Student: How does a nanobody grip a site where exposed hydrocarbon lies among acidic and basic side chains, so that covering one risks burying the other? The target is a cupin domain-containing protein from Kistimonas.

Target: MNYKVTIEKNTRIPYTDLLAFADNGIASSTLLKTDTAEVCVMTLDEGEEISEHAVPKEVLIQVFEGRIAFTIDGEILDIRPGEIVRMAPQAPHSLRALEPSRMMLSLLSV

Starting nanobody: QVQLQESGGGLVQAGGSLRLSCAASGRTDSIAFMAWFRQTPGKEREFVAAIFLDVDITLYADSVKGRLTISRGNAKNTVSLQMNVLKPDDTAVYYCAAKLEDSRPGEYYWGQGTQVTVSS

Predicted structure:
């Protein structure tokens, strides 16, 4: 059993309080993890990149701030605040921050 | 509203180099990024490289990293693709593409394409 919660229950939390930017890097923090789901938040400084990979899960990404270019199944998506992208299980993808960016990822087992 | 003109294709031996160029004209002030795609007969068009001109940040398909380089060209609204250590598998029609800020996913303006042939 893998159960982890780092976010305070019954509390309104500004997304800027979830995770600070790392100097010249990428940061990540798990908000909630169960046997079938993981929700985390990430920050990426401008130009930071996550190389192409795939995961065997449904993934939803919500961009809170910044601008992120996703390459998914050979398509390029320029994702901005207030937008969501879904990645199907096993879809090859990579991403690069076009500005300092903050996003939440929800990974769900199928 | 956007026209794209490629140049620089041709025949080259394996291990050789080519430089492709693409010039955009028309309503270029709304271009979000410019890119190169390529297509071999019987296959779908595949992404090669892109550049976001406002921030000068580039993206590459994993298959071309380290060998192909997209950059801003000398003239305004021009991009180029420097192609080094070419392999027969790089043989394709190379298309310049532009994506407007208002475009839907997958919508691009396309050039006519330029043939690159790499002989073994």
């Amino acid at each position: 059993m893998n159960y982890k919660v780092t976010i305070e229950k019954n509390t309104r939390i500004p997304y800027t309080d979830l995770l600070a930017f790392a100097d010249n890097g990428i940061a990540s923090s798990t908000l909630l993890k169960t046997d079938t789901a993981e929700v985390c938040v990430m920050t990426l400084d401008e130009g930071e990149e996550i190389s192409e990979h795939a995961v065997p899960k449904e993934v939803l990404i919500q961009v809170f701030e910044g601008r992120i270019a996703f390459t998914i199944d050979g398509e390029i998506l320029d994702i901005r605040p207030g937008e969501i992208v879904r990645m199907a299980p096993q879809a090859p993808h990579s991403l690069r921050a076009l500005e300092p960016s903050r996003m939440m990822l929800s990974l769900l087992s199928v | 509203q956007v026209q794209l003109q490629e140049s620089g294709g041709g025949l080259v031996q394996a291990g050789g180099s080519l430089r492709l160029s693409c010039a955009a004209s028309g309503r270029t002030d709304s271009i979000a990024f410019m890119a190169w795609f390529r297509q071999t007969p019987g296959k779908e068009r595949e992404f090669v490289a892109a550049i976001f001109l406002d921030v000068d940040i580039t993206l590459y398909a994993d298959s071309v990293k380290g060998r192909l380089t997209i950059s801003r060209g000398n003239a305004k609204n021009t991009v180029s693709l420097q192609m080094n250590v070419l392999k027969p598998d790089d043989t394709a029609v190379y298309y310049c593409a532009a994506k407007l800020e208002d475009s839907r996913p997958g919508e691009y303006y396309w050039g006519q394409g330029t043939q690159v042939t790499v002989s073994s």

Tutor: It has to balance shape against charge. Every structure and outcome here is a computed prediction, with nothing measured in an assay. Numbering runs sequentially along each chain, without antibody conventions, and mutations are always the binder's.

Student: The first round is F52W+T58S, in CDR2. F52 rests on target A69, D78 and L98, and T58 makes a backbone hydrogen bond to target R96. Would the variant bind better or worse?

Tutor: Better, by prediction, so both mutations carry forward. W52 keeps those contacts, reaches target I76 and hydrogen-bonds to D78, while S58 preserves the backbone bond. Tryptophan plausibly suits this mixed patch by offering both a broad ring and an NH donor, though neither mutation is isolated.

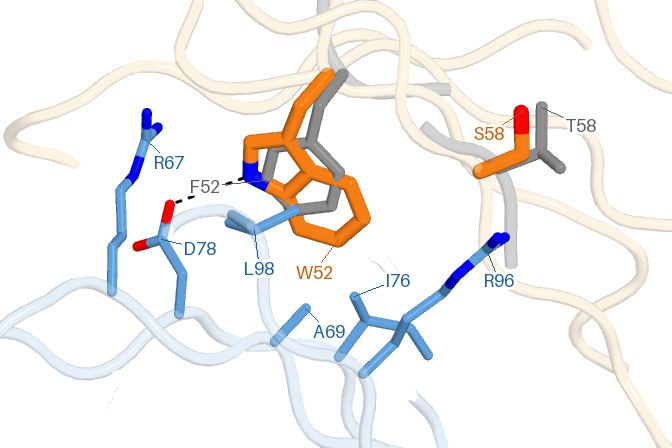
F52W+T58S near target A69, I76, D78, R96 and L98, with old side chains gray, new ones orange and target residues blue. Dashes in these pictures mark polar contacts in a single prediction; the description keeps to bonds found in a majority of the models.

Student: F33, in CDR1, lies against target I76, and V55, in CDR2, against target L98. Is F33N+V55W enhancing, neutral or detrimental?

Tutor: Detrimental, in the model, which finds no reliable placement for the binder. Asparagine may cover I76 poorly, or tryptophan may crowd L98.

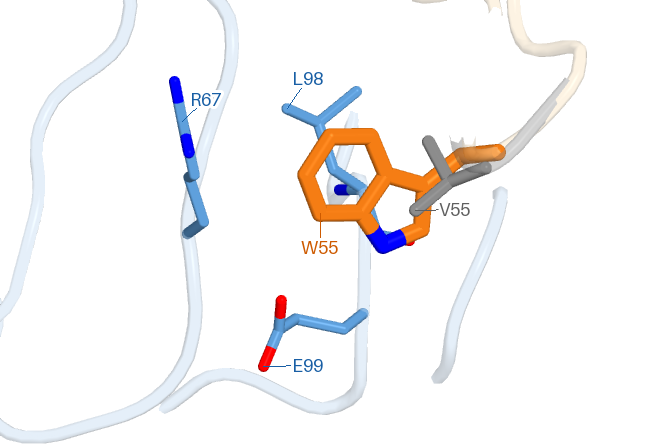
V55W with target R67, L98 and E99.

Student: I only have budget for improvements. Does F33L+G106L qualify? F33 covers target I76, and G106, in CDR3, has a backbone hydrogen bond to target E75.

Tutor: It doesn't; predicted binding drops, and the docking is too uncertain to read contacts. Leucine might not replace the flat ring, or the loop might need glycine's flexibility.

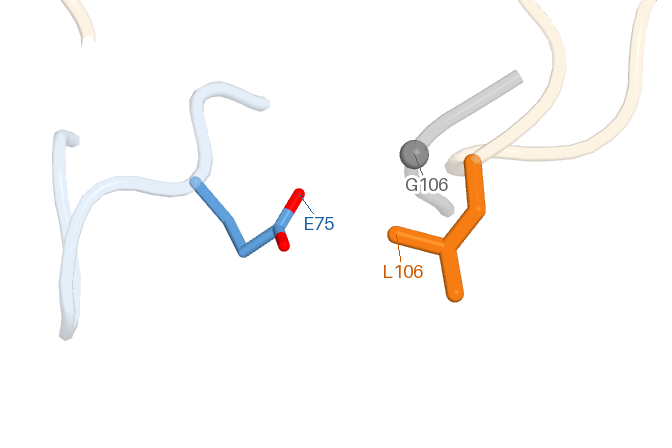
G106L with target E75.

Student: Would F33Y+V55A, at those same contacts with target I76 and L98, do better or worse than the best design so far?

Tutor: Far worse, as predicted, with no dependable bound structure. The added hydroxyl could be awkward to bury, and alanine offers L98 less surface, but I can't separate the two.

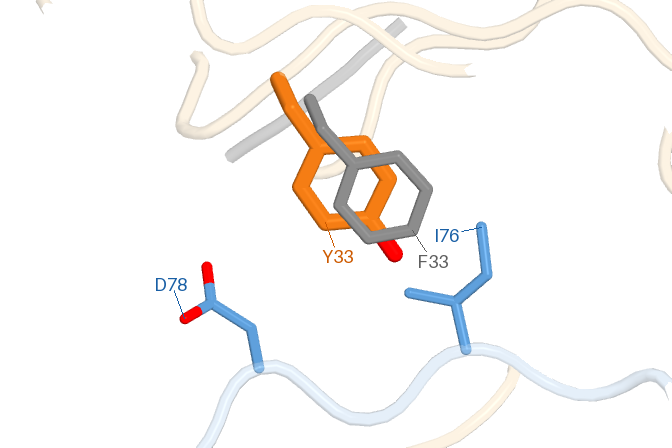
F33Y with target I76 and D78.

Student: How would you classify I57P+Y108F? In CDR2, I57 sits against target E46, R96 and L98; in CDR3, Y108 only grazes target I76.

Tutor: As detrimental to computed affinity. P57 keeps those neighbours and adds G47, but F108 has no lasting contact. Binder D56 also comes near target E46, and binder L59 leaves target T71. Proline may reshape CDR2 enough to push like charges together, though the lost hydroxyl could also matter.

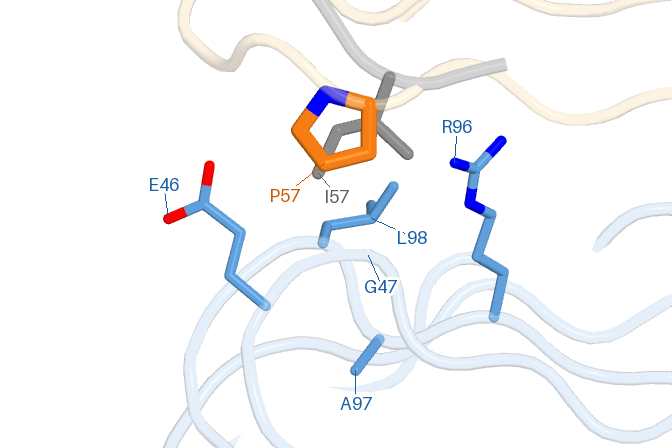
I57P with target E46, G47, R96, A97 and L98.

Student: K99, in CDR3, has no steady contact with the target. Does K99G earn a place in my budget?

Tutor: It does; predicted binding rises, and we keep it. G99 makes no stable contact either, but binder P105 settles on target L77, and binder Y108 hydrogen-bonds to target E75 and the backbone of I76. Removing the long, charged side chain probably lets CDR3 lie better against that strand.

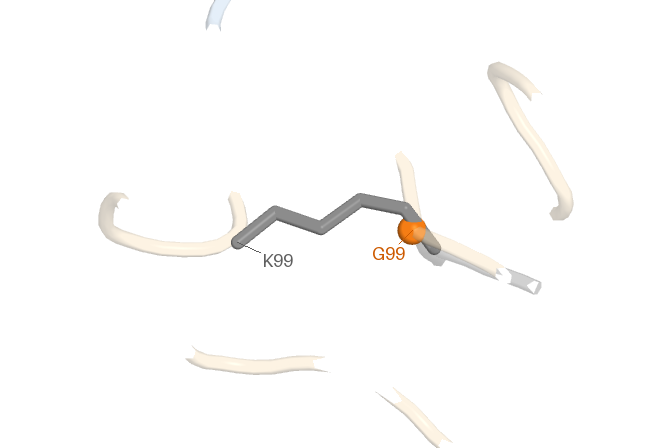
K99G, with no target residue close enough to be drawn.

Student: W52 now touches target A69, I76, D78 and L98, hydrogen-bonding to D78, and S58 bonds through the backbone to target R96. Is the reversal W52F+S58T better or worse?

Tutor: Worse, the model says. F52 touches the same residues and T58 keeps the backbone bond, but the hydrogen bond to D78 disappears. That suggests the indole NH matters, although the two positions again change together.

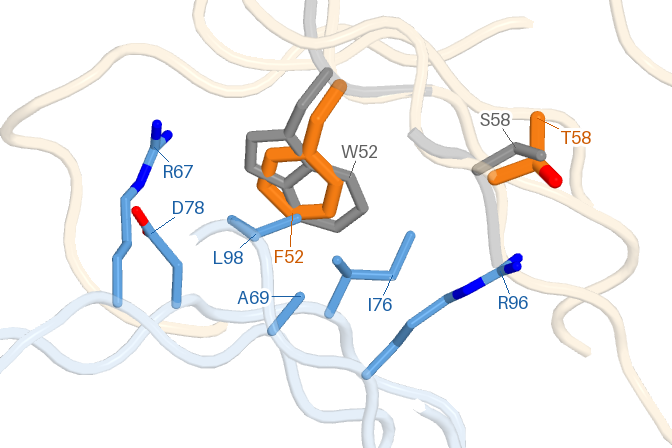
W52F+S58T with target R67, A69, I76, D78, R96 and L98.

Student: D54, in CDR2, forms a salt bridge with target R67. Which class does D54I fall into?

Tutor: Strongly detrimental, by prediction. I54 has no persistent contact, and although binder E101 picks up R67, that doesn't compensate. This single mutation suggests the arginine wants an acidic partner from CDR2, a role hydrocarbon cannot fill.

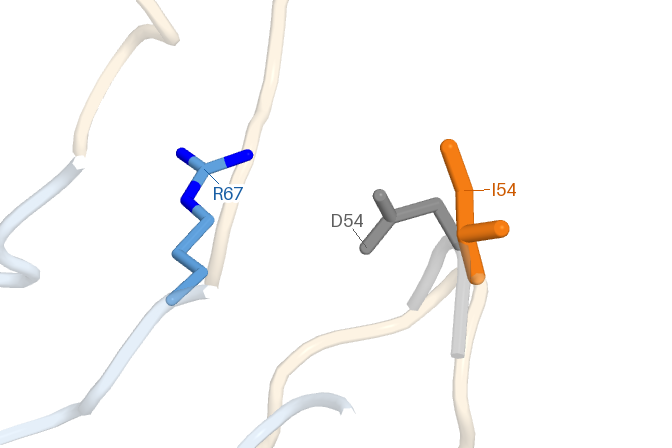
D54I with target R67.

Student: Is L59S+G106I worth paying for? L59, in CDR2, lies across target E49, A69 and T71, and G106 has its backbone bond to target E75.

Tutor: No; expected binding falls sharply, and the model cannot settle on a complex. Serine gives up most of leucine's nonpolar surface, while branched isoleucine restricts a formerly flexible backbone. Either could be responsible.

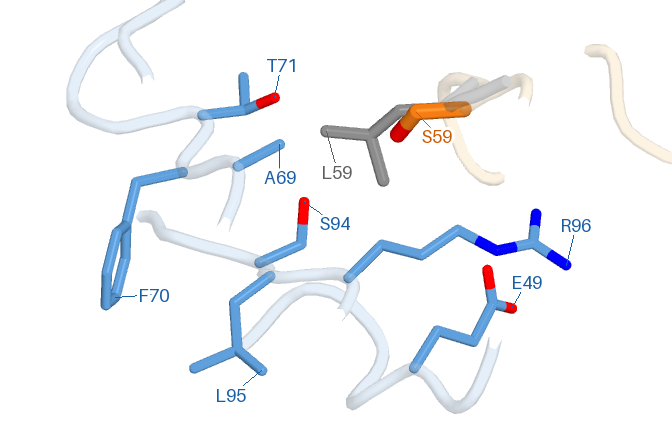
L59S with target E49, A69, F70, T71 and R96.

Student: And L59T+P105T, better or worse? L59 has those same partners, and P105 leans on target L77.

Tutor: Worse, as modelled. T59 touches only target R96. T105 keeps L77 and adds target E75, but binder Y108 loses its bond to E75. Threonine seems too short to span leucine's patch, and losing proline may loosen CDR3.

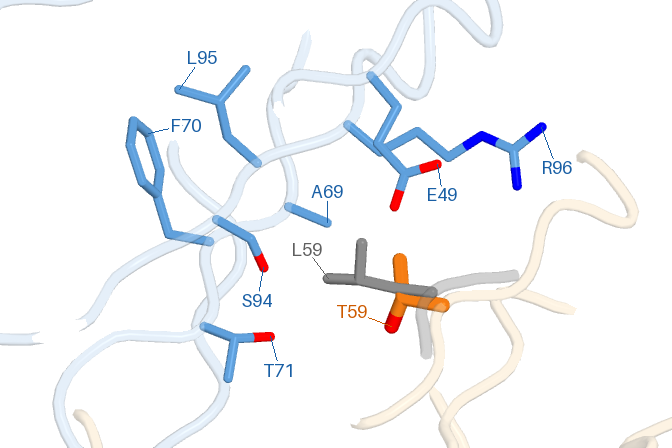
L59T with target E49, A69, F70, T71 and R96.

Student: In CDR3, E101 just brushes target R80, and E107 has no regular partner. Enhancing, neutral or detrimental for E101D+E107D?

Tutor: Neutral in the prediction, so we don't adopt it. D101 forms a salt bridge with R80, D107 stays unengaged, and binder A50 meets target I76. The added contacts don't explain the flat result, though water may compete for such an ion pair.

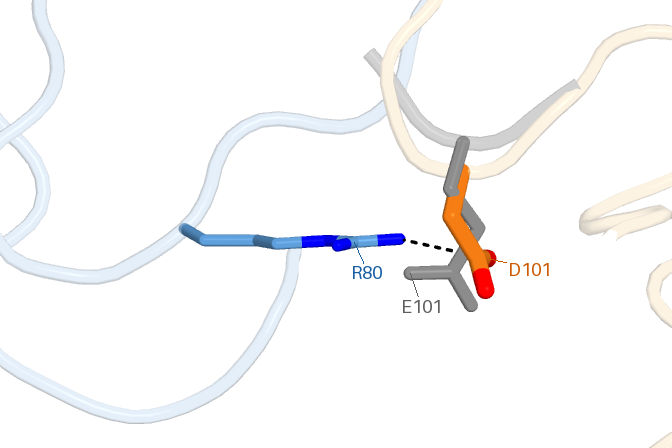
E101D with target R80.

Student: Y108 hydrogen-bonds to target E75 and the backbone of I76. Does Y108R make the cut?

Tutor: It doesn't; computed binding goes down. R108 keeps the bond to the I76 backbone but loses E75, despite its complementary charge. Tyrosine's rigid ring probably positions its polar tip better than a flexible chain can.

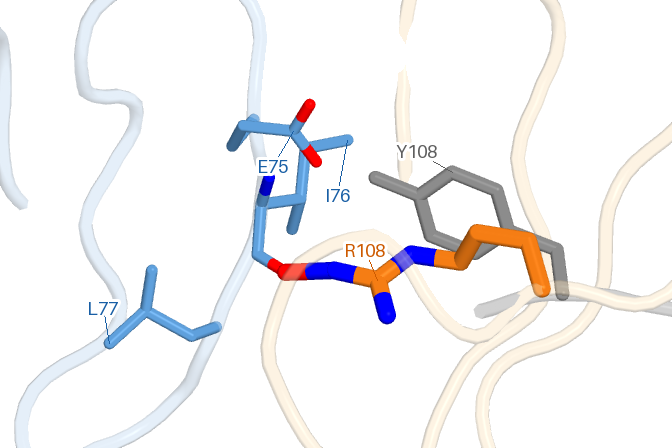
Y108R with target E75, I76 and L77.

Student: Would F33M+P105K bind better or worse? F33 sits on target I76, and P105 on target L77.

Tutor: Far worse, according to the model. M33 still touches I76, but K105 leaves L77 and only skims target E75. Binder Y108 loses its E75 bond, and binder L59 loses target A69. As with threonine, replacing proline may unsettle CDR3, though methionine could share the blame.

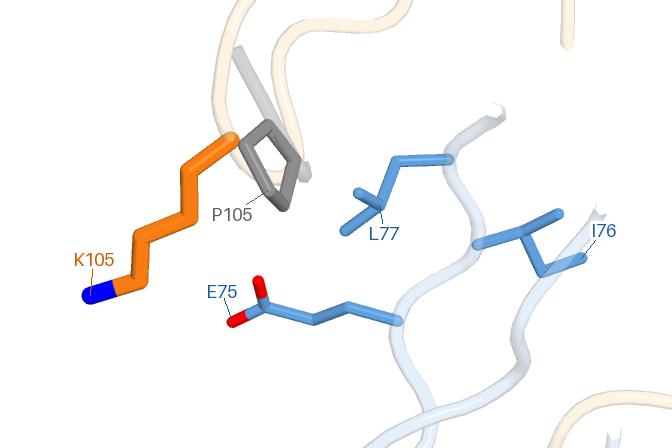
P105K with target E75, I76 and L77.

Student: A32, in CDR1, makes only glancing contact with target R67 and D78, and D56, in CDR2, has no steady contact. How do you classify A32N+D56G?

Tutor: Enhancing, by prediction, and both are carried forward. N32 hydrogen-bonds to R67 and D78, which suits an amide that can both accept and donate. Binder A50 and Y108 gain packing against target I76, and binder L59 against target F70. G56 has no firm contact, but may help by easing the turn or removing a charge near target E46.

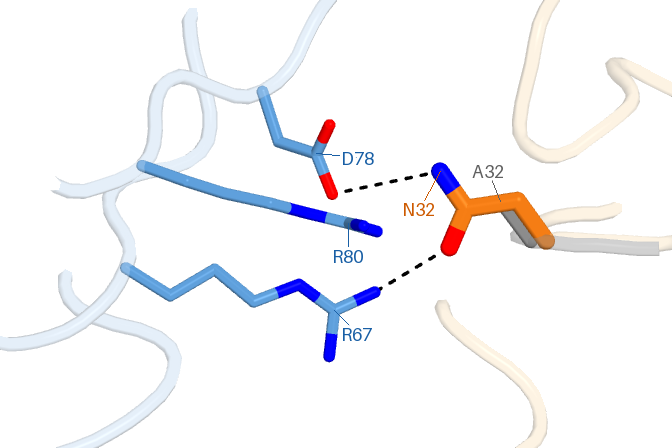
A32N with target R67, D78 and R80.

Student: In this design E101 forms a salt bridge with target R80, while Y108 touches target I76 and bonds to its backbone and to E75. Should I fund E101D+Y108M?

Tutor: No; predicted binding declines. D101 keeps the bridge, but M108 holds none of tyrosine's contacts, and the new packing by binder A50 and L59 goes. Since E101D was part of a neutral pair earlier, methionine, lacking both ring and hydroxyl, is the likelier cause.

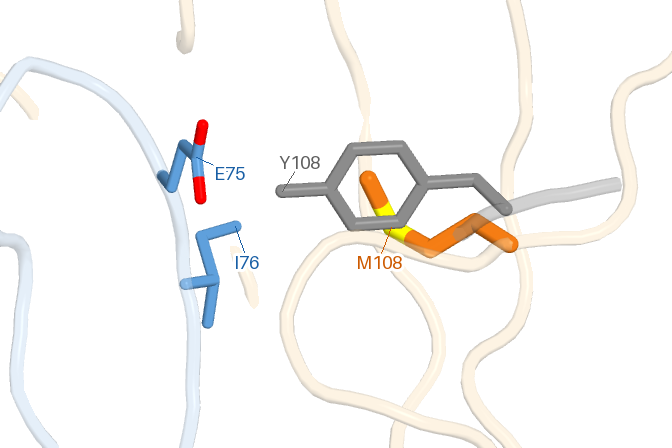
Y108M with target E75 and I76.

Student: V55 rests against target L98. Would V55E be better or worse than the best design so far?

Tutor: Neither; predicted binding is about the same, so valine stays. E55 still touches L98 and forms a salt bridge with target R67, but binder D54 loses its own bridge, and binder I57 slips off target E46. One acid appears simply to replace another.

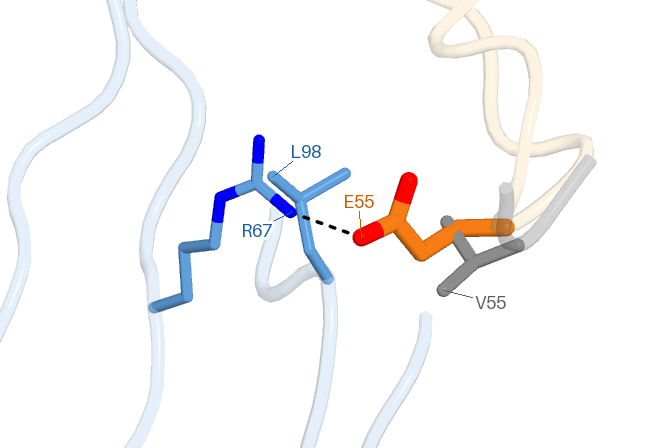
V55E with target R67 and L98.

Student: Which design comes out best overall?

Tutor: The one carrying A32N+F52W+D56G+T58S+K99G. It is predicted to bind far better than the start, with moderate confidence in the modelled interface.

Final nanobody: QVQLQESGGGLVQAGGSLRLSCAASGRTDSINFMAWFRQTPGKEREFVAAIWLDVGISLYADSVKGRLTISRGNAKNTVSLQMNVLKPDDTAVYYCAAGLEDSRPGEYYWGQGTQVTVSS

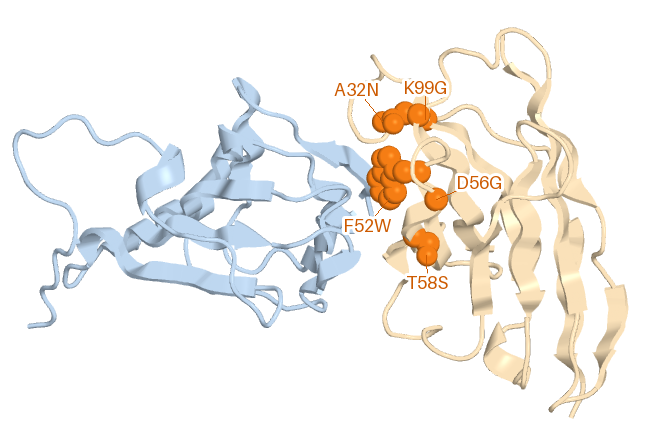
The whole final complex, with the target pale blue, the binder pale orange and side chains that differ from the start as orange spheres.

Student: So what does this target want from a binder?

Tutor: The predictions favor a nonpolar, largely aromatic cover for target I76, supplied by binder F33, F37, F47, A50, W52 and Y108. Binder V55 and I57 cover target L98, and L59 reaches across target A69 and F70.

Around that core, they favor well-placed polar partners: the binder's tryptophan at 52 for target D78, asparagine at 32 for R67 and D78, aspartate at 54 for R67, and tyrosine at 108 for E75 and the I76 backbone. In CDR3, glycine at 99 seems to help Y108 and P105 reach the target. Binder S58 bonds through the backbone to target R96, while binder K65 and E101 pair with target E49 and R80.

They disfavor a hydrophobic residue in place of D54 and the replacements tried for Y108. Every variant altering binder F33, L59, P105 or G106 also fares worse, though always with a second mutation present, so those warnings are less certain. Adding a salt bridge, or swapping one for another, is no guarantee of better predicted binding.